# Exploring a minibinder interface on a NUDIX hydrolase

The target is a NUDIX family hydrolase from Haloquadratum walsbyi.

Target sequence: MTEDHLCATVSVRGVLTDPHGQLIVVQRSSDRQWELPGGRLAPDEPPIRGLKRELIEETGISVAVETILCADSWINDRTQDRFAVYYTCSCETPESDVILSEEHIDCQWMSPSAVETVLCEKHMAAVRASLDTDVDLDDSTDQSGDTDVAMSLVTTQSPRSDE

Starting minibinder: PPPLLSVDALIAESARHLDRPTTVGKKMRAYLRSVLGISVADVLAAAQAGDRDAFLALFDEPGRDLRGFARFVQRQQ

Backbone model:
């Protein structure tokens, strides 16, 4: 018997945080939707290399790619099979003047609560996972009753559109 | 789909942009440094000299993907 296999366009996206805890988000030219920076891998392109490239293309920022947050697959509104991997990132340089490409009309550094008002649920799940990872690493302060929801990205609803 | 930039076109773009404070120049330098780990100065020198063999040799190590660089430069256009 022949098995069905997923054949999907693969995207990589980054949660890039500044020293004040704000996250960079970009607004697409095509539909004005806000998204985490990132995009499709080219053929034979390793995910970490592709994410560094996408950040340079979209924002002009050089990043170090830190930790895998989650991955997901879905069928988008255009009936295309999609797969995405989400990473945490940090700036390689302290100055980060943003230089957008034509694919985006705006770029903002937003607090986690502000991004929740503009990001689709799938991207917001990655943001939440990044906050749980930071809490786990910075366990020297007071405790919160926070439930660990990291790596639960597979349950996010289909976004209206993506890349 | 547009064809990938030729090596000669990539050399010309490198010579045109790598020492300039333009948007394209900044992104190309960042790509060479951060993604490929290649000396910007070495690429620029080979490109300005028109030394095709020296230019190509800079990409002969693992992880120094010339096709990736060509694709990147093409997307900045």
């Amino acid at each position: 018997m022949t098995e069905d296999h997923l054949c999907a366009t693969v995207s990589v996206r980054g949660v890039l945080t500044d020293p004040h805890g704000q996250l960079i988000v970009v607004q697409r030219s095509s539909d004005r939707q806000w998204e985490l920076p990132g995009g499709r891998l080219a053929p034979d392109e390793p995910p970490i290399r592709g994410l560094k490239r996408e950040l340079i293309e979209e924002t002009g920022i050089s990043v170090a790619v830190e930790t895998i947050l989650c991955a997901d697959s879905w069928i988008n509104d255009r009936t295309q099979d999609r797969f995405a991997v989400y990473y945490t990132c940090s700036c390689e340089t302290p100055e980060s003047d943003v230089i957008l490409s034509e694919e985006h009309i705006d770029c903002q550094w937003m607090s986690p609560s502000a991004v929740e008002t503009v990001l689709c649920e799938k991207h917001m799940a990655a943001v939440r996972a990044s906050l749980d990872t930071d809490v786990d690493l910075d366990d020297s302060t007071d405790q919160s009753g926070d439930t660990d929801v990291a790596m639960s990205l597979v349950t996010t609803q289909s976004p209206r559109s993506d890349e | 789909p547009p064809p990938l930039l030729s090596v000669d076109a990539l050399i010309a773009e490198s010579a045109r942009h790598l020492d300039r404070p333009t948007t394209v120049g900044k992104k190309m330098r960042a790509y060479l440094r951060s993604v490929l780990g290649i000396s910007v100065a070495d690429v620029l020198a080979a490109a300005q000299a028109g030394d095709r063999d020296a230019f190509l040799a800079l990409f002969d190590e693992p992880g120094r993907d010339l096709r990736g660089f060509a694709r990147f430069v093409q997307r900045q256009q």

All structures and outcomes here come from computation, with no experimental measurement behind them.

## Binder helices 2 and 5

What happens when T23V and F72R enter the starting design, our first reference? Binder Thr23 rests on target Ile99, while Phe72 lies against target Arg53, Ile56 and Glu57.

Result: Predicted affinity decreases sharply, and the model finds no reliable pose. Arginine would bring a positive charge beside target Arg53 and take a nonpolar ring away from Ile56, a plausible cost, though T23V may contribute.

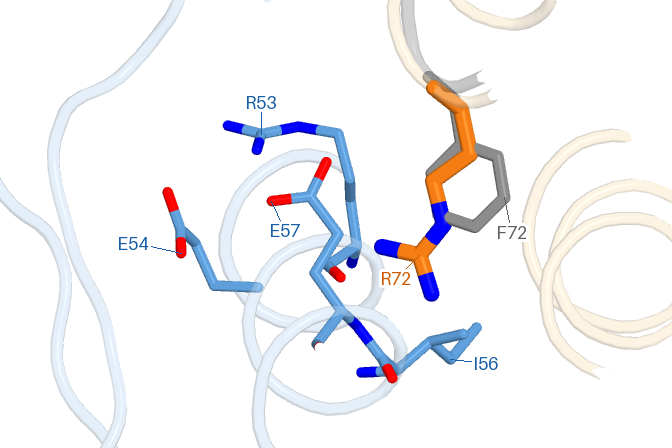
F72R laid onto the reference pose by target Arg53, Ile56 and Glu57, with the old side chain gray, the new one orange and target residues blue. These views use one predicted model apiece and draw its polar contacts as dashes; the description keeps to bonds found in a majority of the models.

Can histidine stand in for that ring? F72H comes with K26V, which replaces a binder lysine touching target Ile99.

Result: This mutant is far less likely to bind, by the model, and its placement is uncertain. Histidine is aromatic but smaller and more polar, so it may cover target Ile56 poorly. The effect of K26V cannot be separated out.

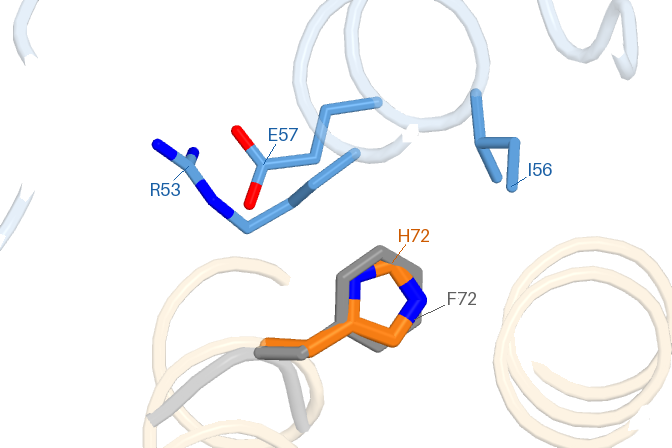
F72H laid onto the reference pose near target Arg53, Ile56 and Glu57.

What do K27L and E61P do together? Binder Lys27 packs against target Ile56, Glu57 and Ile99 and hydrogen-bonds to the backbone of the last two. Binder Glu61, in a loop, has no lasting target contact.

Result: The pair comes out far behind in the prediction. Leu27 still touches both target isoleucines but cannot make lysine's hydrogen bonds, which probably matters. Pro61 stays off the target, although it could constrain the loop.

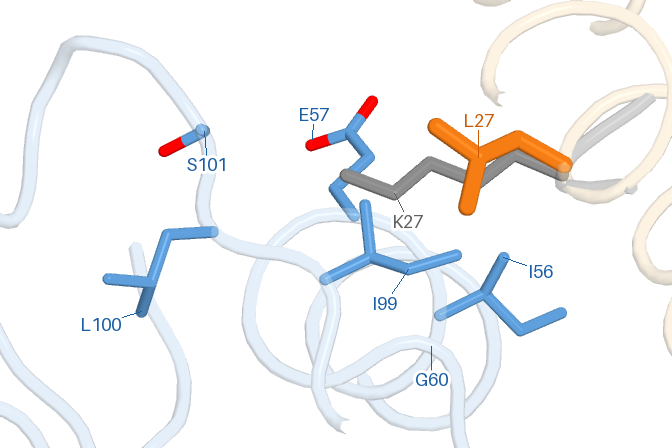
K27L beside target Ile56, Glu57 and Ile99.

How does the interface take Y31I, G63A and F72M? Binder Tyr31 leans on target Arg53, the Gly63 backbone hydrogen-bonds to target Arg49, and Phe72 spans target Arg53, Ile56 and Glu57.

Result: These replacements are predicted to destabilize the complex greatly. Ile31 reaches target Arg53 and Ile56, but Met72 keeps only Glu57 and Ala63 loses its contact. Binder Arg64 settles against target Asp44, while Arg71 leaves target Ala42. Flexible methionine may be a poor substitute for a flat ring, though no replacement is isolated here.

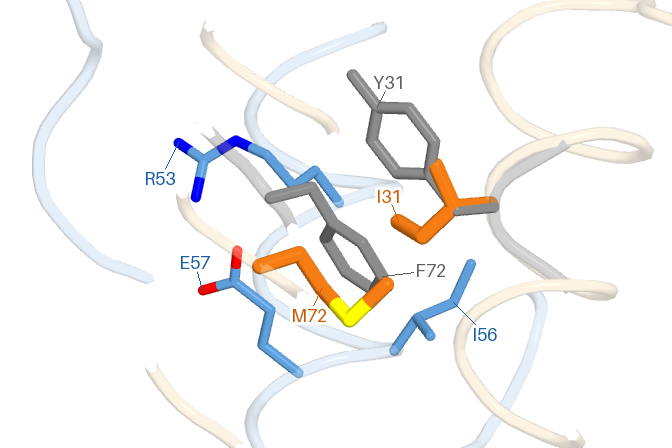
F72M and Y31I with target Arg53, Ile56 and Glu57.

## Positions outside the contact surface

What about V24K, A41D and E61Q? None of these binder residues, in helix 2, helix 3 and a loop respectively, touches the target consistently.

Result: Predicted affinity increases, and this mutant becomes the reference. The new side chains also stay clear of the target, so contacts do not explain the gain.

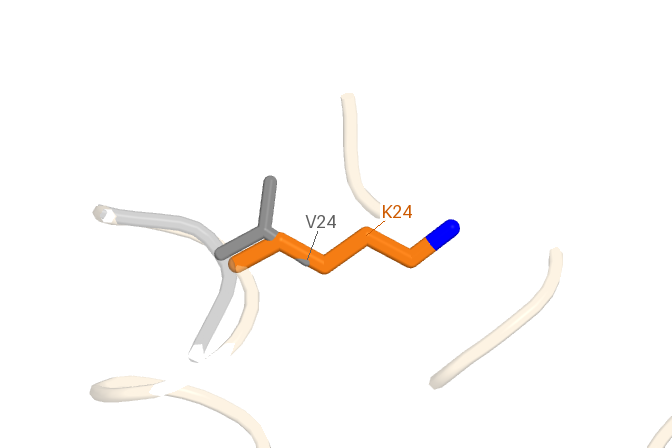
V24K, with no target residue close enough to draw.

And if M28T and P62S are added? Binder Met28 in helix 2 and Pro62 in a loop likewise lack steady target contacts.

Result: The mutant comes out ahead in the prediction and takes over as the reference. Neither new residue engages the target, but binder Arg64 now forms a salt bridge with target Asp44 and packs against Pro46, while binder Gly63 gives up its hydrogen bond to target Arg49. Removing proline may let the start of helix 5 sit differently, although M28T could also be responsible.

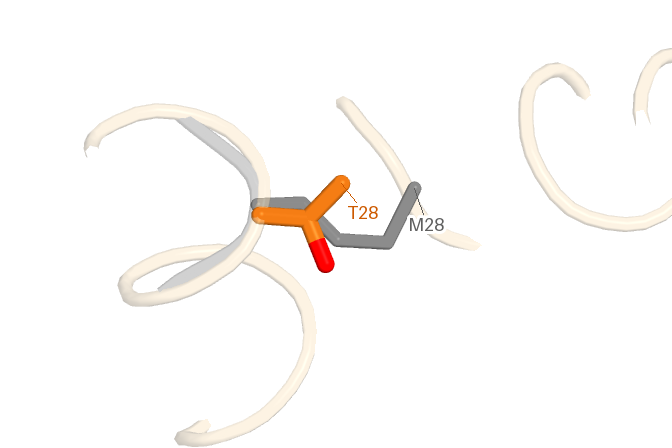
M28T, with no target residue near enough to be shown.

## The surface around target Ile56 and Glu57

How do the aromatic replacements K27F and R75W fare? Binder Lys27 hydrogen-bonds to the backbone of target Glu57 and Ile99. Binder Arg75 forms a salt bridge with Glu57 and lies against the like-charged target Arg53.

Result: They are expected to reduce affinity. Phe27 touches target Ile56 and Gly60, and Trp75 rests on Glu57. Any relief of charge repulsion seems insufficient to pay for the lost hydrogen bonds and salt bridge.

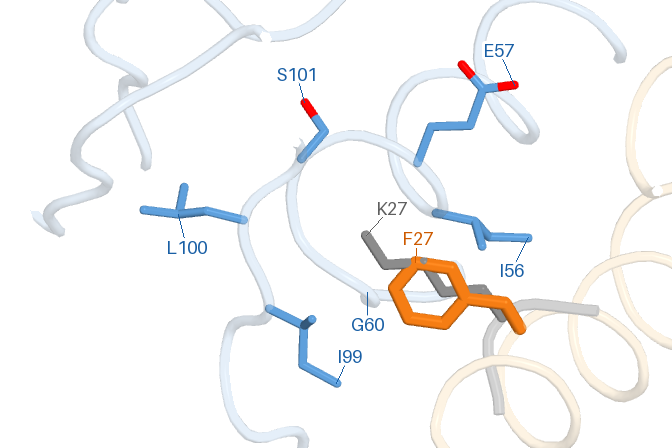
K27F near target Ile56, Glu57, Gly60 and Ile99.

What follows from D65I, F72I and Q76N, all in helix 5? Binder Asp65 pairs with target Arg49, Phe72 covers target Arg53, Ile56 and Glu57, and Gln76 only grazes Glu57.

Result: Binding becomes much less likely, by the model, with no dependable pose. Ile65 cannot form a salt bridge, and branched Ile72, though nonpolar, probably lacks the ring's reach. Either could be costly.

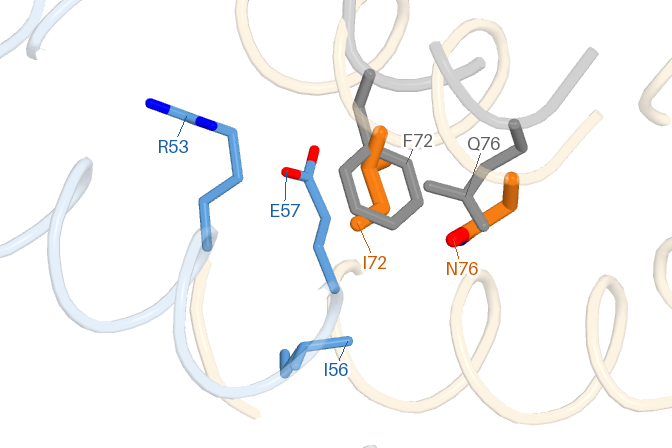
F72I and Q76N beside target Arg53, Ile56 and Glu57.

What is the effect of S34T, L36Y and R67K? Binder Ser34 hydrogen-bonds to target Glu92 and, through its backbone, to target Lys52. Leu36 brushes target Arg49, and Arg67 forms a salt bridge with target Asp44.

Result: A large decrease in affinity is predicted, and the binder cannot be placed with confidence. Threonine keeps the hydroxyl and lysine keeps the charge, so precise shape may matter at these sites. The bulkier Tyr36 is another candidate.

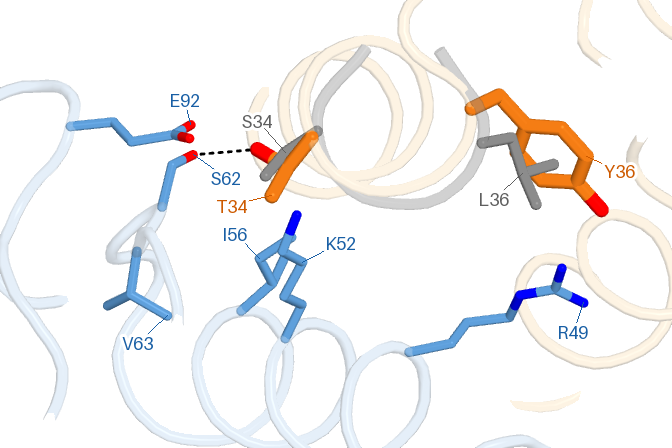
S34T and L36Y near target Arg49, Lys52 and Glu92.

How does K27L behave alongside A30R and S62D? Binder Lys27 bridges target Glu57 and Ile99, Ala30 sits on target Ile56, and Ser62 has no steady partner.

Result: The prediction puts this mutant behind the reference. Arg30 keeps the Ile56 contact and adds a hydrogen bond to the backbone of target Gly60, while Asp62 stays unengaged. Leu27 touches only Ile56, and binder Thr23 leaves target Ile99. The new bond apparently cannot offset these losses.

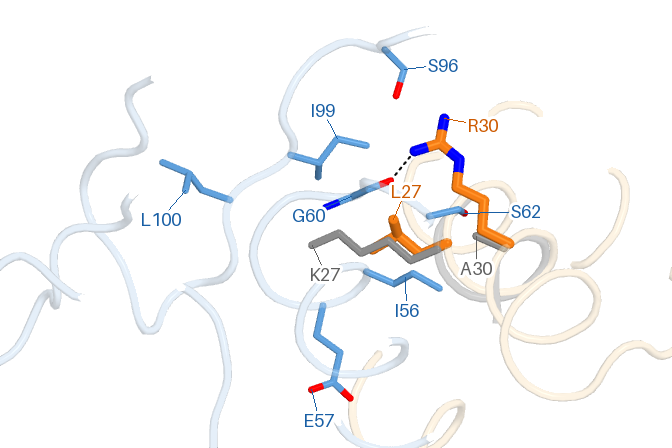
K27L and A30R with target Ile56, Glu57, Gly60 and Ile99.

What do two histidines, K27H and Q76H, bring? Binder Lys27 bonds to the backbone of target Glu57 and Ile99, whereas Gln76 hardly reaches Glu57.

Result: They are predicted to destabilize the complex substantially. His27 hydrogen-bonds to the backbone of target Ile56 and His76 to Glu57, but position 27 no longer reaches Ile99. Binder Phe72 also slips off Ile56, and Arg71 off target Ala42. Lysine's length may matter as much as its ability to donate hydrogen bonds.

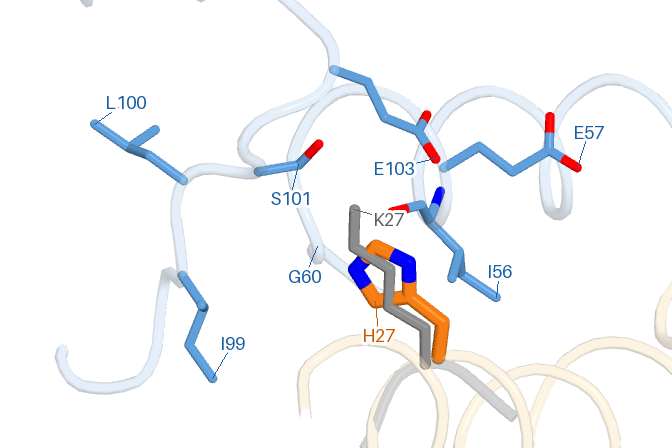
K27H among target Ile56, Glu57 and Ile99.

What happens with A30H, S34Y and F72N? Binder Ala30 and Phe72 both touch target Ile56, and Ser34 bonds to target Lys52 and Glu92.

Result: Predicted affinity decreases steeply, and no convincing pose emerges. Enlarging two small residues could crowd helix 2 against the target, while polar Asn72 would offer Ile56 little cover.

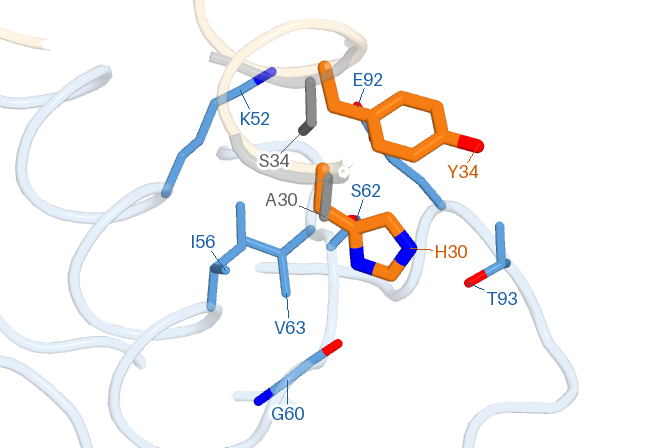
S34Y and A30H laid onto the reference pose near target Lys52, Ile56 and Glu92.

## The charged flanks and their neighbors

How do S34E, R64A and D65S affect the polar contacts? Binder Ser34 bonds to target Lys52 and Glu92, Arg64 engages target Asp44 and Pro46, and Asp65 pairs with target Arg49.

Result: The trio is expected to reduce affinity greatly. Glu34 touches target Ser62 and sits near the like-charged Glu92. Ala64 loses contact, Ser65 just skims Arg49, and the salt bridge from binder Arg67 to Asp44 disappears too. Lost charge pairing and added repulsion probably both contribute.

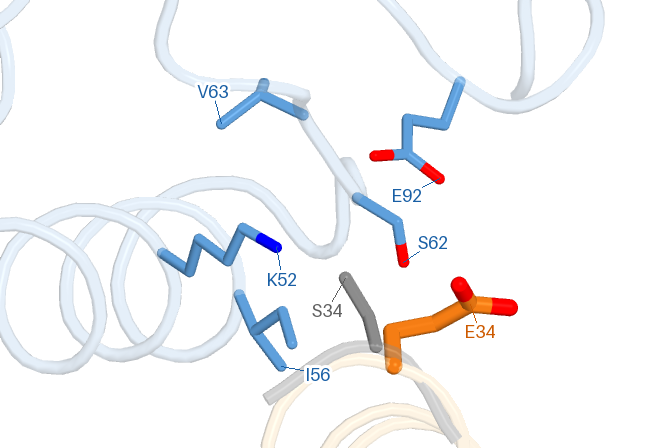
S34E beside target Lys52, Ser62 and Glu92.

What comes of combining P1R, K27L and R67N? Binder Pro1 has no stable target contact, Lys27 holds the backbone of target Glu57 and Ile99, and Arg67 pairs with target Asp44.

Result: This mutant is less likely to bind, by the model. Arg1 finds target Pro43, but Leu27 retains only target Ile56 and Asn67 has no steady partner. A contact at the chain's tip seems a poor trade for hydrogen bonds and a salt bridge.

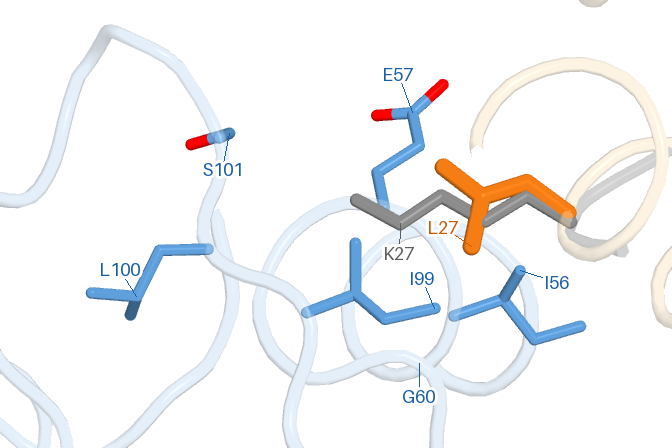
K27L with target Ile56, Glu57 and Ile99.

What do the chemically similar replacements V35M and R71K do? Binder Val35 nestles against target Arg49 and Lys52, and Arg71 against target Ala42.

Result: In the prediction, the mutant falls far behind. Met35 extends to target Arg53 as well, and binder Lys26 touches target Ile99. Yet Lys71 loses Ala42, binder Phe72 loses Arg53, and Arg67 separates from target Asp44. The longer methionine may displace helix 5, or lysine may not pack as arginine does.

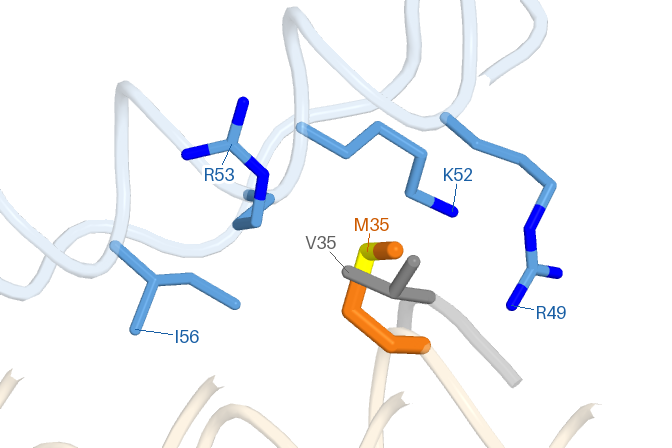
V35M against target Arg49, Lys52 and Arg53.

How does the target respond to the tyrosines S34Y, F72Y and R75Y? Binder Ser34 bonds to target Lys52 and Glu92, Phe72 lies across target Arg53, Ile56 and Glu57, and Arg75 pairs with Glu57.

Result: The model predicts strong destabilization of the complex and gives no trustworthy pose. Tyr34 may be too large and Tyr75 cannot form a salt bridge, so the cost of the added hydroxyl at position 72 remains unknown.

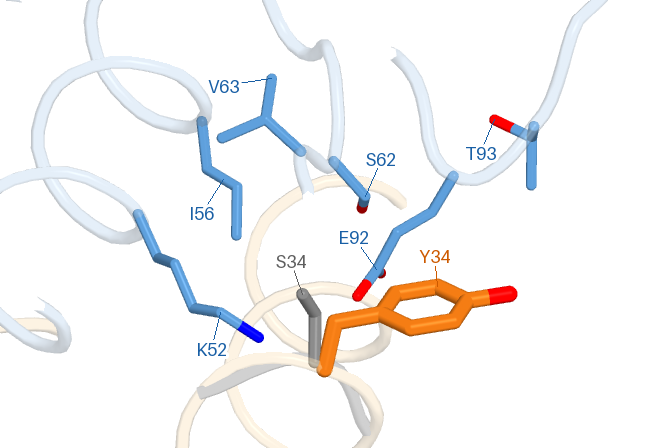
S34Y laid onto the reference pose by target Lys52 and Glu92.

What if K27T shortens one side chain while S34R lengthens another? Binder Lys27 bonds to the backbone of target Glu57 and Ile99, and Ser34 to target Lys52 and Glu92.

Result: Predicted affinity decreases a great deal, leaving the pose unresolved. Threonine is probably too short for lysine's bonds. Arginine could in principle pair with target Glu92, but may be too bulky and would put positive charge near target Lys52.

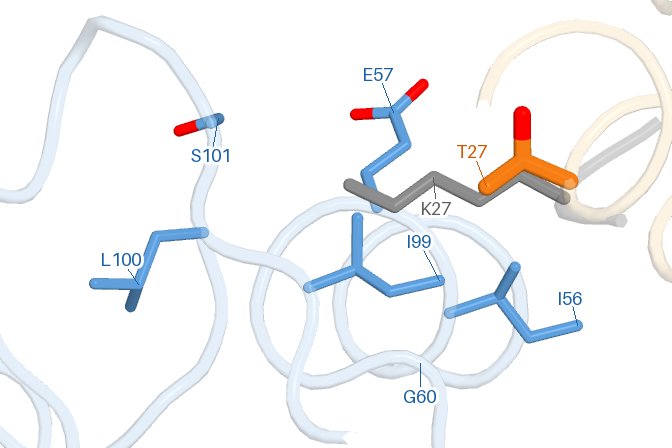
K27T near target Ile56, Glu57 and Ile99.

## What this target wants

The best design carries V24K, M28T, A41D, E61Q and P62S. It comes out far ahead of the start in the prediction and has a confidently modelled interface.

Final minibinder: PPPLLSVDALIAESARHLDRPTTKGKKTRAYLRSVLGISVDDVLAAAQAGDRDAFLALFDQSGRDLRGFARFVQRQQ

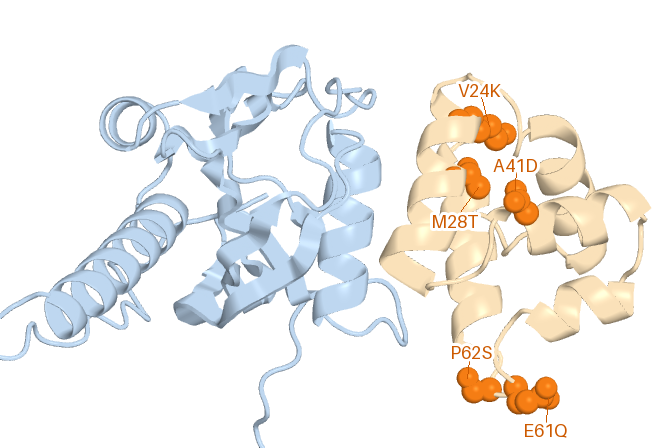
The final complex, with the target pale blue, the binder pale orange and side chains that differ from the start as orange spheres.

The predictions favor keeping the central contacts of helices 2 and 5. Binder position 72 appears to need phenylalanine's flat, nonpolar ring across target Arg53, Ile56 and Glu57. Position 27 suits lysine, long enough to pack on Ile56 and still bond to the backbone of Glu57 and Ile99. Position 34 suits a small serine between target Lys52 and Glu92. Binder Thr23, Ala30, Tyr31, Val35 and Arg71 supply the surrounding packing.

Around this center, the model favors complementary charges: binder Arg64 and Arg67 for target Asp44, Asp65 for target Arg49, and Arg75 for target Glu57. Every mutant changed several residues, so these individual preferences are inferences.

The predictions argue against replacing Phe72, swapping Lys27 for a short or hydrophobic residue, enlarging Ser34, or trading salt bridges for scattered new contacts. The predicted gains came from positions that do not steadily touch the target, with the central side chains left intact.